# Tuning a minibinder against UPF0235 protein DCC73_08465, swap by swap

The surface this binder covers on DCC73_08465, a UPF0235 protein from Pseudomonadota, is mostly loops, with a few strand residues. It mixes charged side chains with nonpolar ones such as proline and alanine.

Target sequence: MADQRAVPWQPEKDGLAVILRVTPKGGRDCLEGLAIDAAGRQTLKIRVAAPPEDGKANAAVCALLAKAFGVAKSAVRITRGELARDKRALIEGDAEALAKTAERLFGESV

Starting binder, a helical design of 65 residues: SEEAERRYFLRAKRVLRRVGASGKVTQEEFQILTARLASKLPKKYWEAFYDYADEIEAEMARAAQ

Predicted starting complex, target first:
């Protein structure tokens, strides 16, 4: 039924692509970790206070990712799903280094 | 009033279910509709509303397989 092997990030030529699920629950903007979507695919859940169709939500997503990955905010762009909850972001930089960072931040630990 | 807000919340959930079951919208279109309905709800309803939307999206995903 579910398959959790595919992480929600993929190295690309220009950086790391990340598959996101935006959850507008109020409170603080934060990264909530990995989750399984309805199709059985992993996503990175992000809580925001703004509706997902609002440009403020996209700015908050980019700010959260930039902080977590240690890159400038201008290095993070929403490349798909700008008005939707299911979004794709690109984090510009060294793709392998960024993937190792994602594994450290969201990978399973001891 | 709180009663009017609750009535709108229940009506909004019925709209989501009807549209989600229709087979006539994409996941993206459904998510945009969800956000528009939610924008008229007090924030205290957002968690429950989006949890309900998640259930419908799961149903839509299964129907597409």
């Amino acid at each position: 039924m579910a398959d959790q092997r595919a992480v929600p990030w993929q190295p690309e030529k220009d950086g790391l692509a990340v598959i996101l699920r935006v959850t507008p629950k109020g409170g603080r903007d934060c990264l909530e970790g990995l989750a399984i979507d309805a199709a059985g695919r992993q996503t990175l859940k992000i809580r925001v206070a703004a509706p997902p169709e609002d440009g403020k939500a996209n700015a908050a997503v980019c700010a959260l990712l930039a902080k977590a990955f240690g890159v400038a905010k201008s290095a993070v762009r929403i490349t798909r799903g700008e008005l939707a909850r299911d979004k794709r972001a690109l984090i510009e930089g060294d793709a392998e280094a960024l993937a190792k960072t994602a594994e450290r931040l969201f990978g399973e630990s001891v | 009033s709180e009663e009017a807000e609750r009535r709108y919340f229940l009506r909004a959930k019925r709209v989501l279910r009807r549209v989600g079951a229709s087979g006539k919208v994409t996941q993206e279109e459904f998510q945009i509709l969800t956000a528009r309905l939610a924008s008229k709800l007090p924030k205290k309803y957002w968690e429950a509303f989006y949890d309900y939307a998640d259930e419908i999206e799961a149903e839509m995903a299964r129907a597409a397989q």

Every structure here, and every gain, loss or lack of change, is estimated by computation rather than measured. Each mutant is built on and compared with the reference, the best design so far.

## Q31L

What does leucine do at binder position 31, in helix 2? Q31L is predicted to impair binding severely. Q31 rests against target A84, R85 and D86, hydrogen-bonding to the backbone of the last two and to the D86 side chain. Leucine cannot form those bonds, which may be why the mutant has no reliable placement.

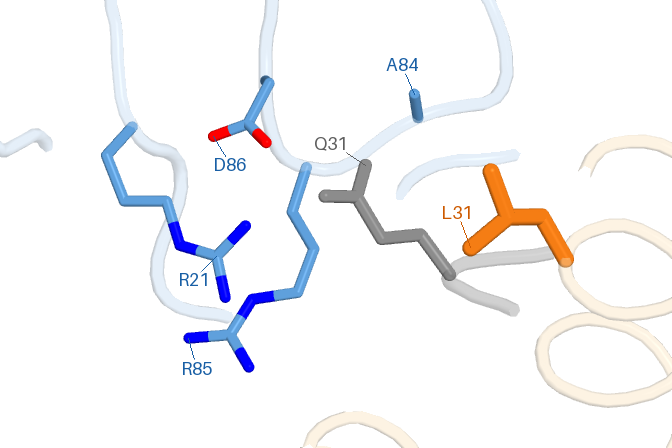
Q31L by target R21, A84, R85 and D86, with the old side chain gray, the new one orange and target residues blue. Here and below, any dashes link polar atoms that lie close in one sampled model; only those that persist from model to model count as bonds in the text.

## Q31L+Y50F

What if Q31L comes with Y50F, in helix 3? The pair is predicted to destabilize the complex greatly, leaving its geometry uncertain. Binder Y50 lies against target P24 and R85, and phenylalanine keeps its ring without the hydroxyl. Since Q31L is so damaging alone, we learn little about that hydroxyl.

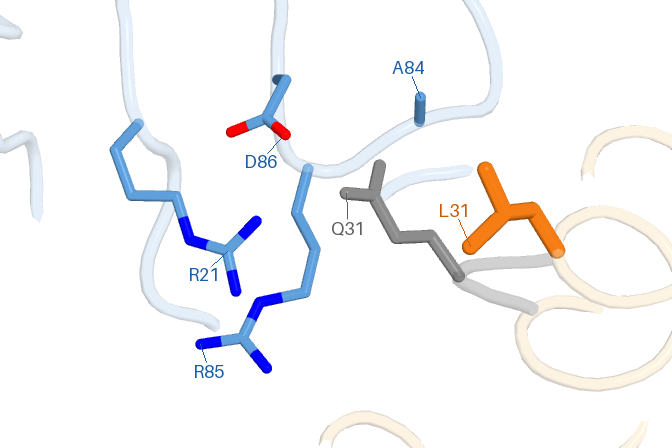
Q31L with target R21, A84, R85 and D86.

## E28K+Y50R

How do two new positive charges fare? E28K+Y50R is predicted to impair binding sharply, and no convincing bound arrangement emerges. Binder E28, in helix 2, only grazes target A84, while Y50R puts a cation where a ring met target R85. Repulsion is plausible, but either swap could contribute.

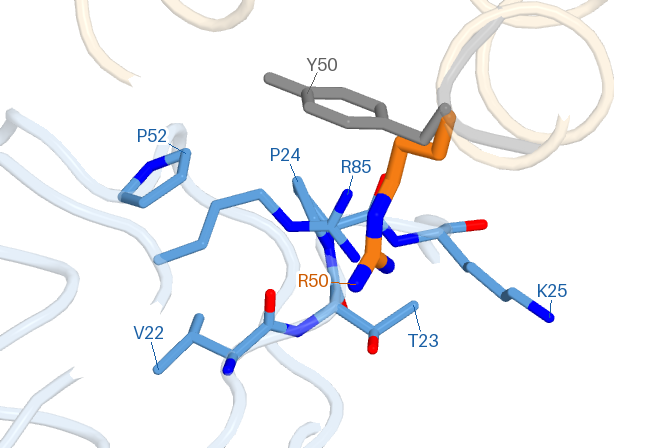
Y50R laid onto the earlier pose, with target T23, P24, P52 and R85.

## A53D

What happens with aspartate at position 53 of helix 3? A53D is predicted to stabilize the complex greatly. The alanine has no lasting target contact, whereas the aspartate forms salt bridges with target R21 and R85. Those arginines already pair with binder D54 and appear to welcome more negative charge. This mutant becomes the reference.

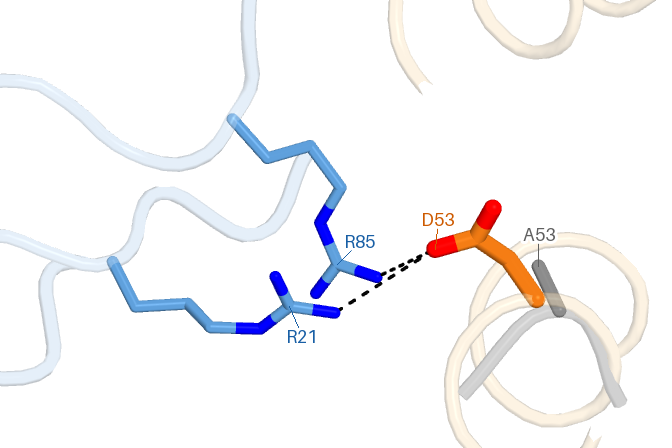
A53D with target R21 and R85.

## A35N

How does asparagine do at position 35, in helix 2? A35N is predicted to destabilize this complex badly. The reference alanine nestles against target P52 and E53. A larger polar group might crowd that spot, but the mutant cannot be placed well enough to tell.

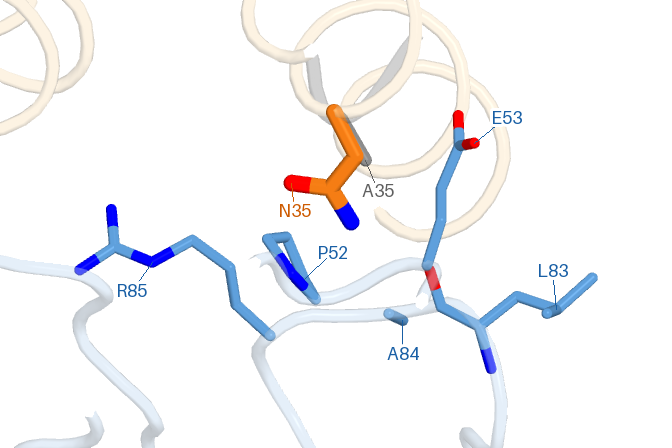
A35N overlaid on the earlier pose, near target P52, E53 and L83.

## I32Q

What about a polar side chain at position 32 of the same helix? I32Q is predicted to impair binding. Isoleucine and glutamine both touch target L83, so the contact survives, but an amide is probably a poorer partner for leucine's hydrocarbon.

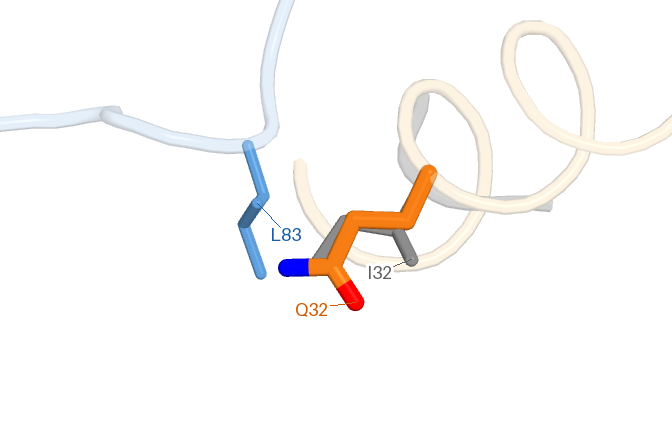
I32Q beside target L83.

## E47P+D54S

What follows from replacing two acids in helix 3? E47P+D54S is predicted to impair binding heavily, with no dependable docking. The swaps remove the salt bridges from binder E47 to target K25 and from binder D54 to target R21 and R85. Proline can also distort a helix, and these possible costs cannot be separated.

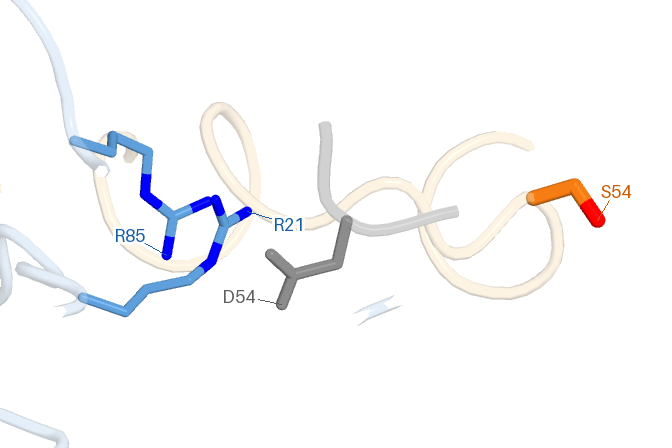
D54S placed on the earlier pose, with target R21 and R85.

## A61F

What does a ring do near the end of helix 3? A61F is predicted to improve binding. Alanine touches only target A38, while phenylalanine reaches target A39 too, presumably burying more nonpolar surface. The swap joins A53D in the reference.

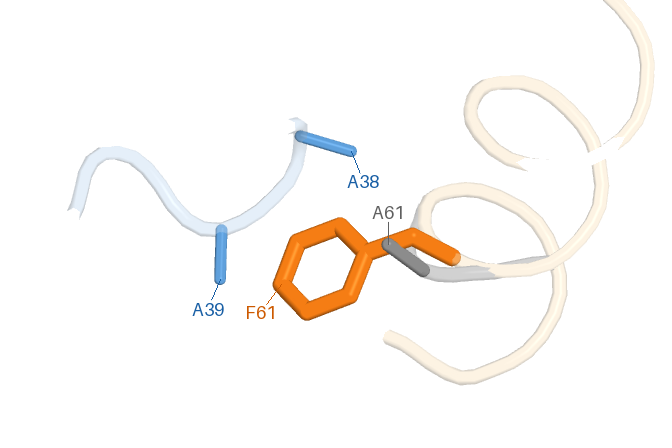
A61F with target A38 and A39.

## W46V

How does valine compare with tryptophan early in helix 3? W46V is predicted to destabilize the complex strongly. Tryptophan spans target P24, A50 and P51, whereas valine meets only target K25. That lysine gains backbone hydrogen bonds with binder A38, S39 and L41 but loses its packing with binder E47. The new bonds apparently cannot replace a broad ring against prolines.

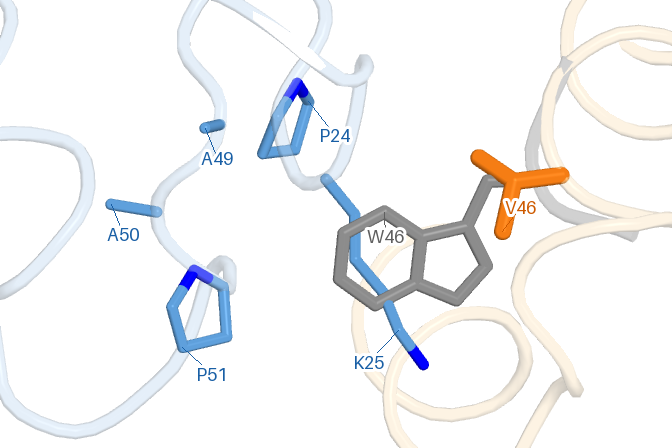
W46V among target P24, K25, A50 and P51.

## S39R+D53A

What if helix 2 gains an arginine while binder position 53 returns to alanine? S39R+D53A is predicted to impair binding greatly. Serine and arginine alike just brush target E53, but D53A gives up the salt bridges to target R21 and R85. Given the earlier effect of A53D alone, the reversal is the likely cause.

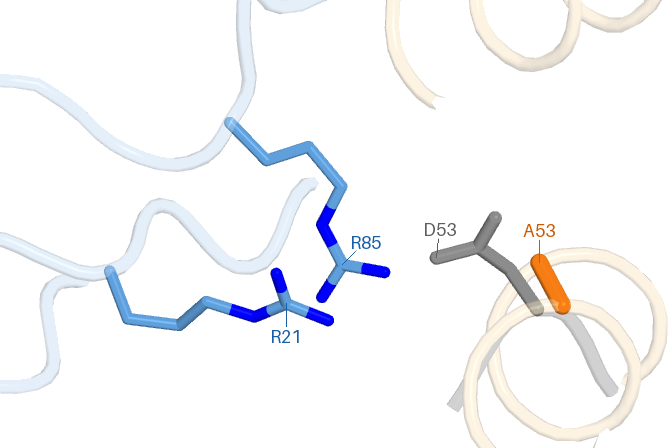
D53A with target R21 and R85.

## A35H+F61Y

How do histidine and tyrosine fare together? A35H+F61Y is predicted to destabilize the complex. Binder A35 now only skims target P52, E53 and L83; histidine presses against P52 and L83 and hydrogen-bonds to the P52 backbone. Tyrosine keeps the contacts with target A38 and A39.

Elsewhere, binder E28 and D51 gain salt bridges to target R80 and K25, respectively, and binder Y50 gains a backbone hydrogen bond with target R85. These added contacts do not explain the decline.

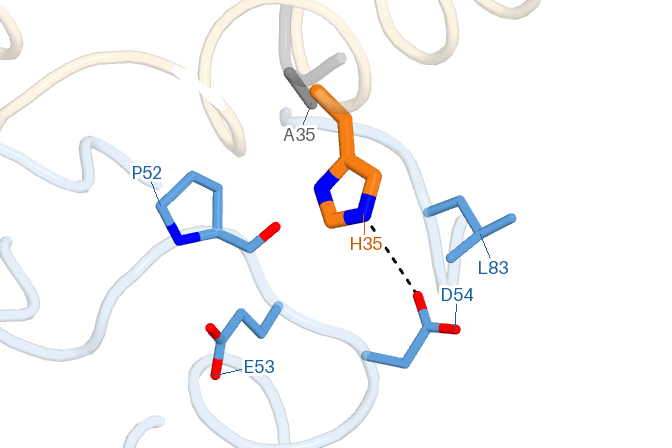
A35H with target P52, E53, D54 and L83.

## A35N with F61 present

What does A35N do in the current reference? This time it is predicted to improve binding, and it is kept. Replacing alanine's glancing contacts, asparagine sits against target P52 and hydrogen-bonds to the backbone of target L83. Binder I32 also reaches target A84, although binder F61 leaves target A38 and A39.

The new bond may account for the gain. Only A61F distinguishes this mutant from the earlier A35N, so the swap's value seems to depend on the rest of the binder, perhaps through how it seats.

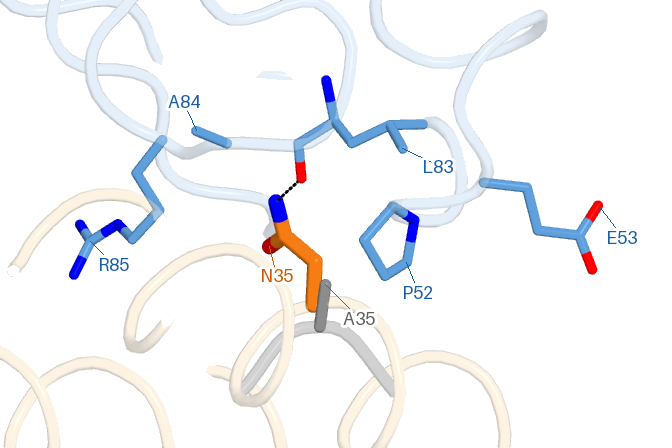
A35N with target P52, E53, L83 and A84.

## Y50D

What does an acid do at binder position 50? Y50D is predicted to destabilize the complex severely, leaving no trustworthy bound model. Tyrosine covers target T23, P24 and R85. Aspartate could in principle pair with the arginine, but both charges tried here accompany large losses, suggesting that the ring's packing matters more.

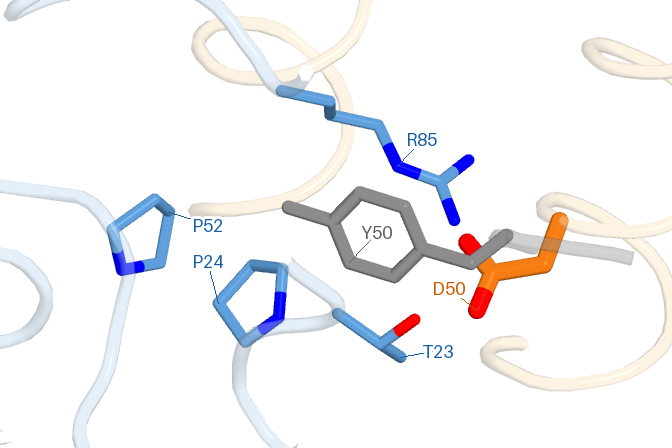
Y50D with target T23, P24, P52 and R85.

## L41M+D51E

What comes of two conservative swaps, in a binder loop and in helix 3? L41M+D51E is predicted to stabilize the complex, and both are carried forward. Neither position steadily contacts the target before or after, yet binder F61 regains target A38 and A39. The benefit looks indirect and cannot be assigned to either swap.

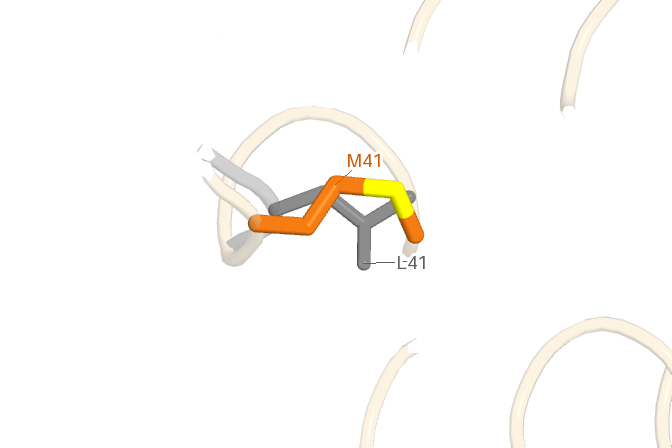
L41M, with no target residue close enough to draw.

## S39R+F61Q

How does S39R fare alongside F61Q? The combination is predicted to impair binding sharply, and the binder's position becomes unclear. In the reference, S39 leans on target E53, and F61 on target A38 and A39. Arginine may be too bulky, glutamine may suit the alanines poorly, or both.

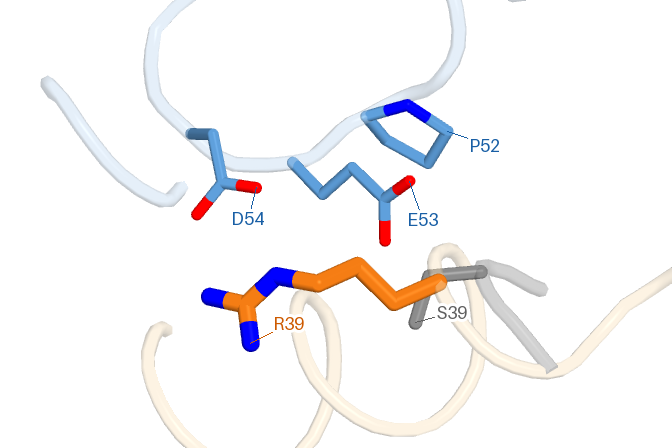
S39R set onto the earlier pose, with target P52, E53 and D54.

## Q31K

And lysine at binder position 31? Q31K is predicted to destabilize the complex greatly, with no well-defined binding mode. Glutamine's amide can both donate and accept hydrogen bonds at target R85 and D86, while lysine only donates. Together with Q31L, this suggests that the amide itself matters.

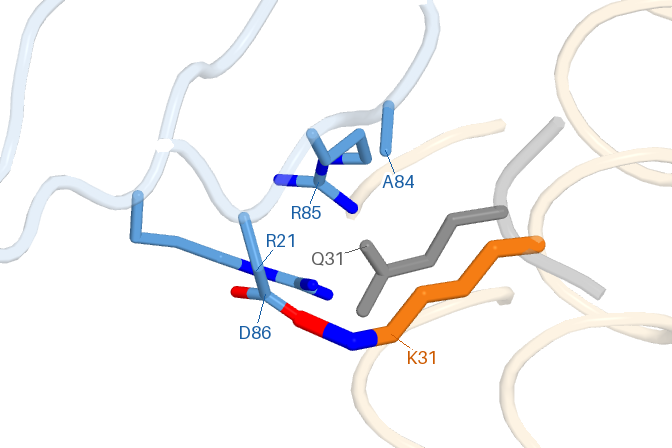
Q31K with target R21, A84, R85 and D86.

## A35N+L41M+D51E+A53D+A61F

The best design overall carries these five swaps, which together are predicted to improve binding greatly over the start. Its interface is modelled with confidence.

Final sequence: SEEAERRYFLRAKRVLRRVGASGKVTQEEFQILTNRLASKMPKKYWEAFYEYDDEIEAEMFRAAQ

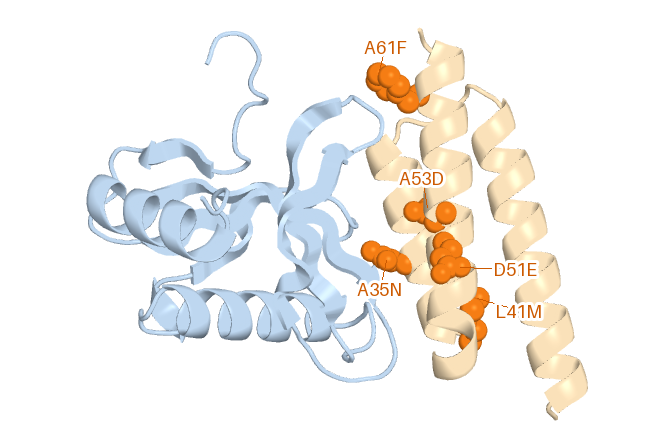
The final complex, with the target pale blue, the binder pale orange and side chains that differ from the start as orange spheres.

## What this target wants

The predictions favor an acidic face on helix 3: binder D53 and D54 pair with target R21 and R85, and binder E57 adds a bridge to R21 despite lying near target D86. They also favor aromatic rings along that helix, with W46 against the target's prolines, Y50 over target T23, P24 and R85, and F61 on target A38 and A39.

On helix 2, they favor glutamine at 31 for its hydrogen bonds and a nonpolar residue at 32 beside target L83. Asparagine at 35 helps only in the background containing F61, and binder M41 and E51 are supported only as a pair.

The changes to avoid, by these predictions, are replacing the binder's Q31 amide, shrinking W46, putting a charge at position 50 and stripping away the acids that face the target's arginines.